# Designing a minibinder for a Methanoregula protein adenylyltransferase

The target is a protein adenylyltransferase from an unclassified Methanoregula, possibly just one domain of it.

Target sequence: MNNQPHDLPALFRTPERVTLLSIALTRHACTVQQVAGKTGISKGLASQYLALLEREGLLARRDDRTYRVIPSARTAAIKRILNIDRVMAFFKKPAWALGIGMYGSWAEGTNTEESDLDLWVFVQEPPAGTAVAETERTVSRALSVEVHLLVITREKIDGMKKNDEPFYRLFSRQSITLDGESPEAA

Starting binder sequence: RIDLPAALAAVLEALEAGEIDEEEAQEIIREAFRQPGLPRVYQPRFRRRERDGRPVIRAKALAFRGDDATEQRYEFDAARRLLSQRALPISR

Every structure described here, and every gain, loss or tie, is computed rather than measured.

## 1. What does F64→Y do on the binder's third strand?

The modelled interface deteriorates. F64 rests against the target's helical residues P166, F167 and L170, whereas the tyrosine mutant cannot be placed with confidence. This greasy patch may offer the added hydroxyl no partner.

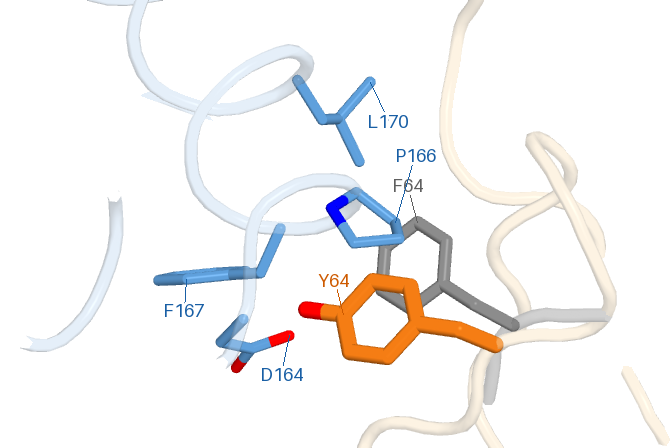
F64→Y near target D164, P166, F167 and L170, with the old side chain gray, the new one orange and target residues blue. Dashes in these pictures mark polar contacts in a single prediction; the text goes by what most predictions agree on, which may be fewer bonds.

## 2. How does E22→K fare in the second helix?

It improves the modelled interface and joins the parent sequence, the best design so far. Neither side chain consistently touches the target, but binder R30 gains a salt bridge to target D164. A more positive binder may suit this acidic surface, though any benefit seems indirect.

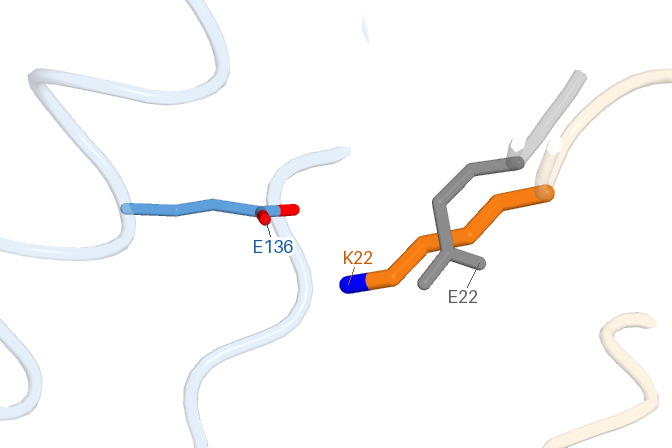
E22→K with target E136.

## 3. What follows from F64→E?

The modelled interface deteriorates sharply, and the binder's placement becomes uncertain. Glutamate puts a charge where the ring met target P166, F167 and L170, and shedding its water there is probably costly.

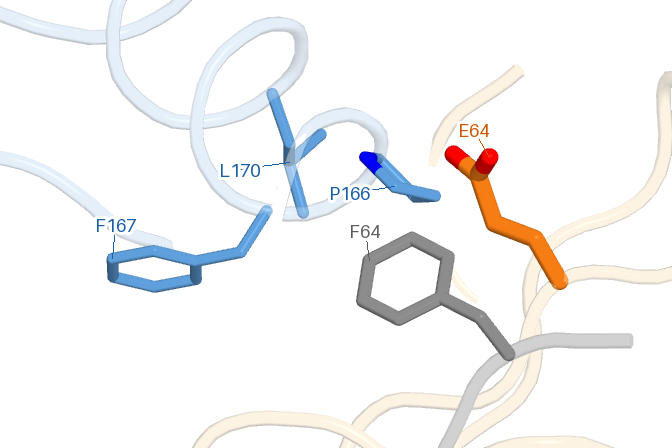
E replacing F64 beside target P166, F167 and L170.

## 4. What is the effect of R58→L on the third strand?

The modelled interface is about the same, so R58 stays. Leucine gives up arginine's salt bridge to target E114 and makes no lasting contact, suggesting that this pairing contributes little.

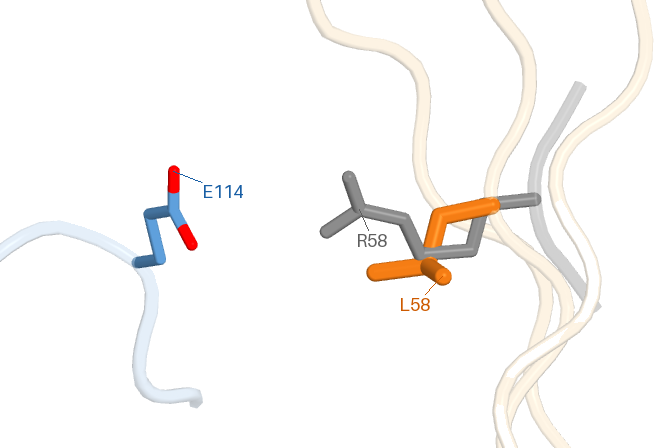
R58→L next to target E114.

## 5. How does the second strand respond to R45→Y?

A large deterioration of the modelled interface follows. R45 forms salt bridges with target D116 and D118, and both hydrogen-bonds to and lies against H148. Tyrosine yields no reliable pose, plausibly because it cannot balance the aspartates' charge.

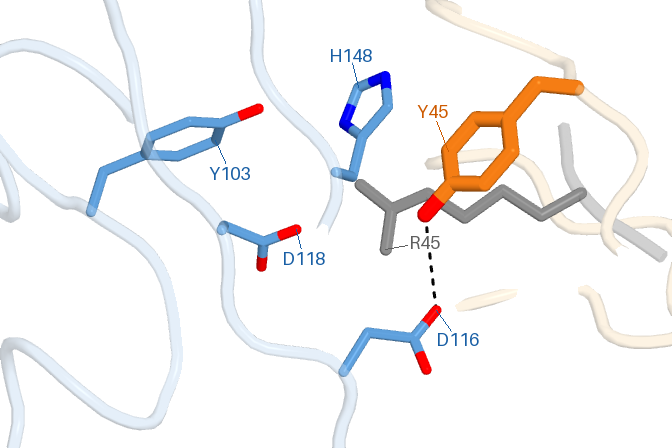
R45→Y among target Y103, D116, D118 and H148.

## 6. And R45→N?

Here the modelled interface deteriorates. Short, neutral asparagine holds none of arginine's partners, and the binder's R30 and Q43 let go of target D164 and Y103. Binder R58 gains a hydrogen bond to the backbone of target E114, but binder E75 comes near that residue's like charge. Charge and reach both seem to matter at 45.

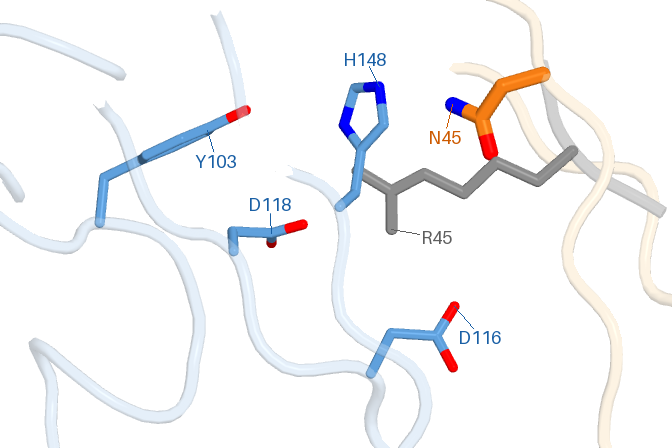
N replacing R45 near target Y103, D116, D118 and H148.

## 7. What does F64→Y do now that the parent carries K22?

The modelled interface deteriorates steeply. The packing of F64 against target P166, F167 and L170 again gives way to an uncertain pose, so the hydroxyl appears unwelcome in either background.

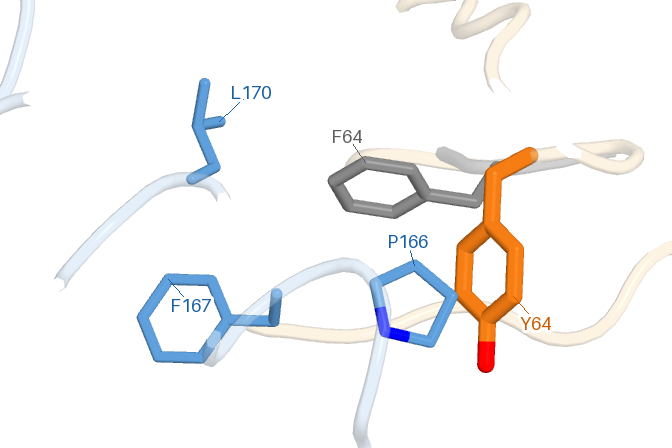
F64→Y facing target P166, F167 and L170.

## 8. What comes of R47→Y/K60→Y on the second and third strands?

This mutant's modelled interface deteriorates greatly. Both original residues form salt bridges with target D116, and with tyrosines no dependable pose emerges. Lost positive charge is a likely cause, though the swaps' shares cannot be separated.

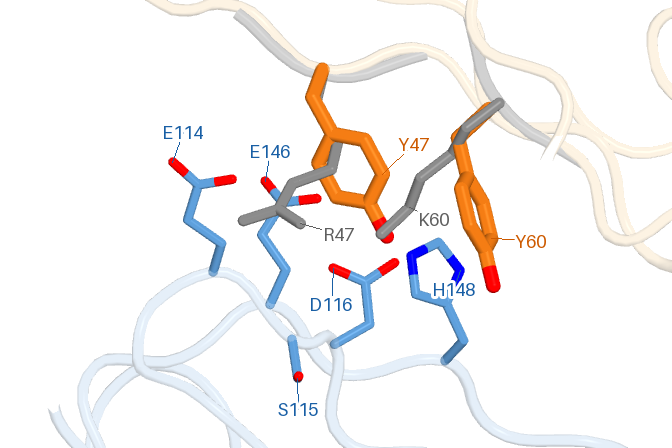
R47→Y/K60→Y overlaid on the parent's pose, with target E114, S115, D116, E146 and H148.

## 9. What comes of Y42→H/R49→E on the first and second strands?

The modelled interface improves greatly, and both swaps enter the parent sequence. H42 still nestles against target D164 and F167, without tyrosine's hydrogen bond to D164. R49 only grazed target E114, and E49 has no regular partner.

Elsewhere, binder R47 loses its salt bridge to D116, while R86 gains one to E114, I90 settles on target L170, and the S91 backbone hydrogen-bonds to target R173. These contacts near the binder's C-terminus may explain the gain, but neither swap can be credited alone.

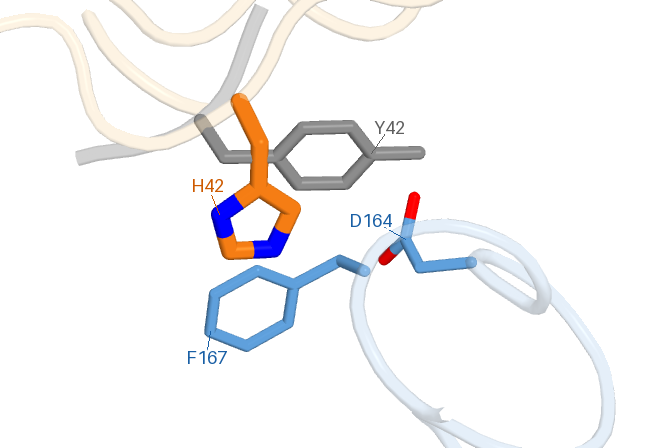
The Y42→H swap beside target D164 and F167.

## 10. Does R30→I in the second helix make a difference?

Yes, the modelled interface deteriorates substantially. Isoleucine cannot keep the salt bridge to target D164. The binder's R73 and R86 also release target E114, and I90 leaves L170, although R47 picks up D116 and the E114 backbone. Such scattered changes suggest that R30 helps position the whole binder.

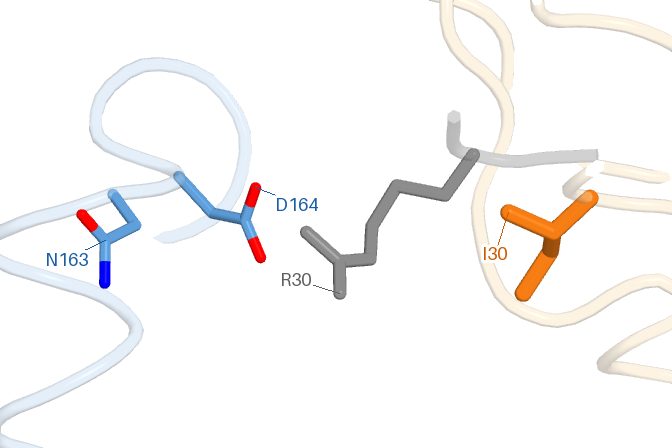
R30→I near target N163 and D164.

## 11. What happens with K60→E?

The modelled interface deteriorates heavily. K60 forms a salt bridge with target D116 and a hydrogen bond with the E114 backbone. Glutamate can do neither and probably repels this acidic loop, and the mutant has no well-defined pose.

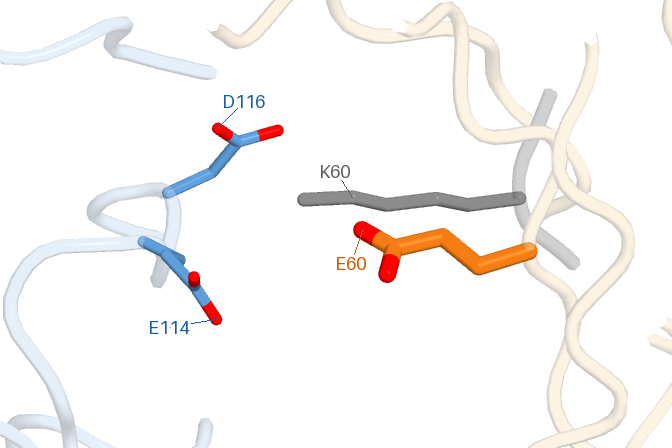
K60→E at target E114 and D116.

## 12. How does R73→Q fare on the fourth strand?

It leaves the modelled interface essentially unchanged, and the parent keeps R73. Glutamine drops the salt bridge to target E114, which may matter little while binder K60 and R86 also engage that residue.

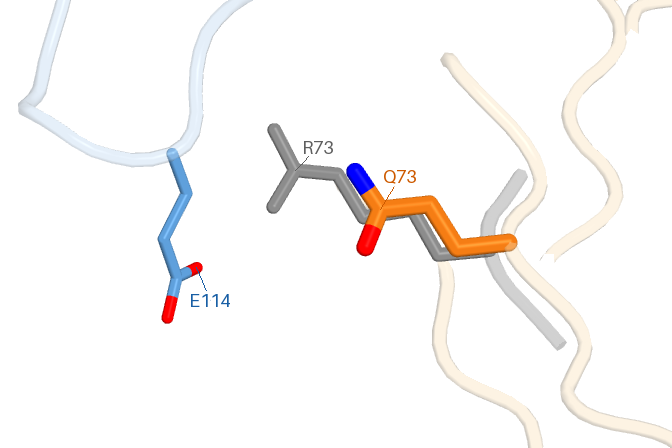
R73→Q with target E114.

## 13. What about R86→M on the fifth strand?

With methionine, the modelled interface deteriorates markedly. The salt bridge to target E114 disappears, as do the links from binder R30 to target D164 and from S91 to target R173. Unlike R58 and R73, this partner of E114 seems to support the wider arrangement.

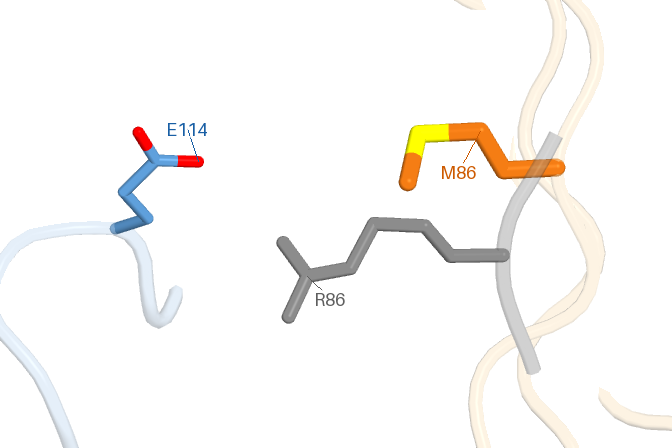
R86→M beside target E114.

## 14. How does the third strand take F64→I?

Deterioration of the modelled interface is large. Isoleucine still touches target P166, F167 and L170, but binder Q43, I90 and S91 lose their contacts with target Y103, L170 and R173, respectively. Hydrophobicity alone appears insufficient, and a branched side chain may seat the binder differently from a flat ring.

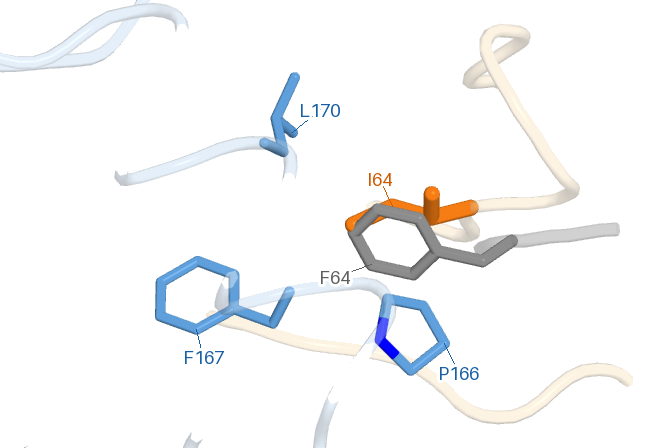
F64→I against target P166, F167 and L170.

## 15. What is the result of R45→K/K60→E?

The modelled interface deteriorates severely. K45 retains target D118 and H148 but loses D116, while E60 trades lysine's bonds to the acidic loop for a like charge near D116. Binder K22 gains a salt bridge to target E136, and R47 switches from E146 to D116. Since K60→E alone causes a large loss, the cost of K45 is unknown.

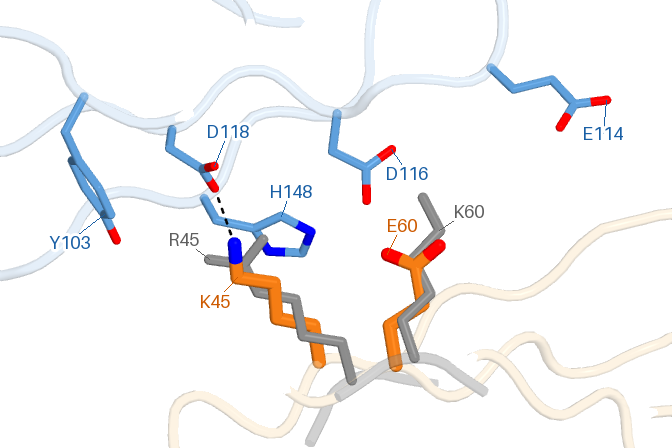
R45→K/K60→E among target Y103, E114, D116, D118 and H148.

## 16. Where does F64→A lead?

It leads to a major deterioration of the modelled interface, with no trustworthy pose. A methyl group is presumably too small to cover target P166, F167 and L170 as the ring does.

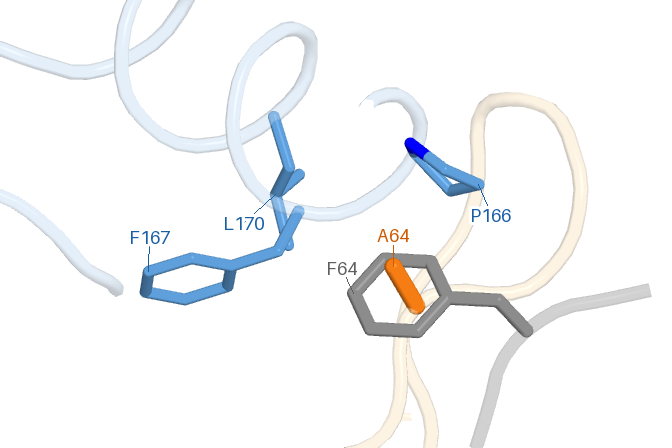
A replacing F64 near target P166, F167 and L170.

## 17. What does H42→I do on the first strand?

The modelled interface deteriorates. Histidine lies against target D164 and F167, while isoleucine touches only F167. A flat ring may span this spot better.

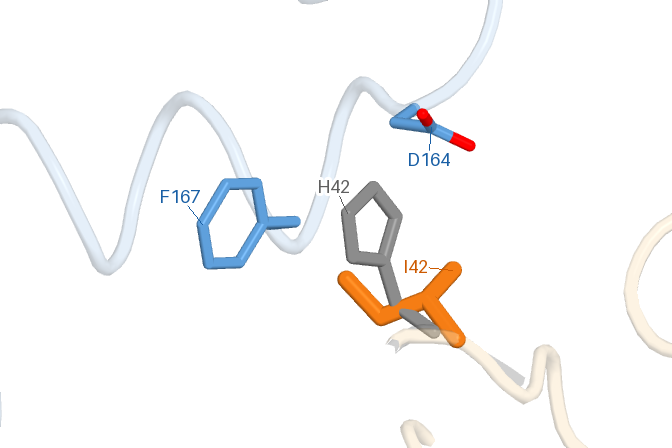
H42→I beside target D164 and F167.

## 18. And H42→F?

The modelled interface improves, and F42 joins the parent sequence. Phenylalanine keeps histidine's packing against target D164 and F167, while binder R34 and R40 gain salt bridges to D164. The larger, less polar ring may fit F167 better and help position those arginines.

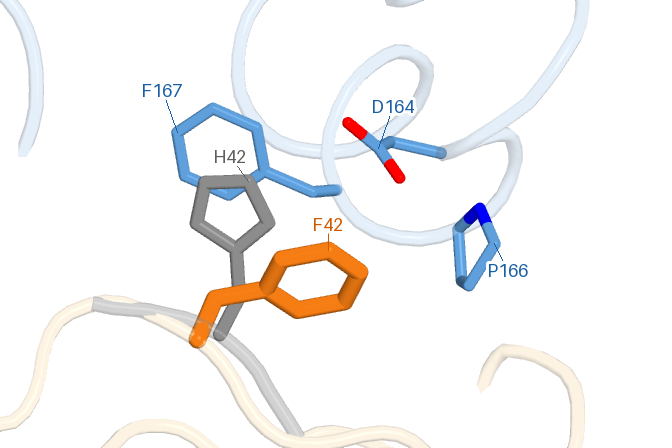
H42→F with target D164, P166 and F167.

## Which design comes out best?

Mutant 18 does, differing from the start by E22→K/Y42→F/R49→E. Its modelled interface is greatly improved and is predicted with confidence.

Final binder sequence: RIDLPAALAAVLEALEAGEIDKEEAQEIIREAFRQPGLPRVFQPRFRREERDGRPVIRAKALAFRGDDATEQRYEFDAARRLLSQRALPISR

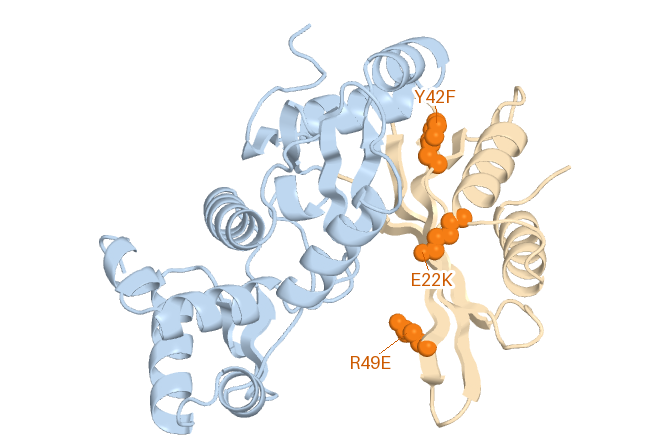
The final complex, with the target pale blue, the binder pale orange and side chains that differ from the start as orange spheres.

## What does this target want from a binder?

The predictions favor hydrophobic cover for the target's P166, F167 and L170, supplied by binder F42, L62, F64 and I90. At 64, phenylalanine beats tyrosine, glutamate, isoleucine and alanine. At 42, a ring is preferred to isoleucine, with phenylalanine ahead of histidine.

They also favor long, positive side chains facing the target's acids: R45 at D116 and D118, K60 at D116, R86 at E114, and R30 at D164, joined there by R34 and R40. R58 and R73 each tolerate the neutral swap tried. Binder Q43, D67 and the S91 backbone add polar links to target Y103, R169 and R173, though none is tested directly.

The changes to avoid, by these predictions, are replacing F64, removing the charge at 30, 45 or 86, and putting an acid at 60. Added positive charge is no universal rule, since the best design carries E49 as well as K22.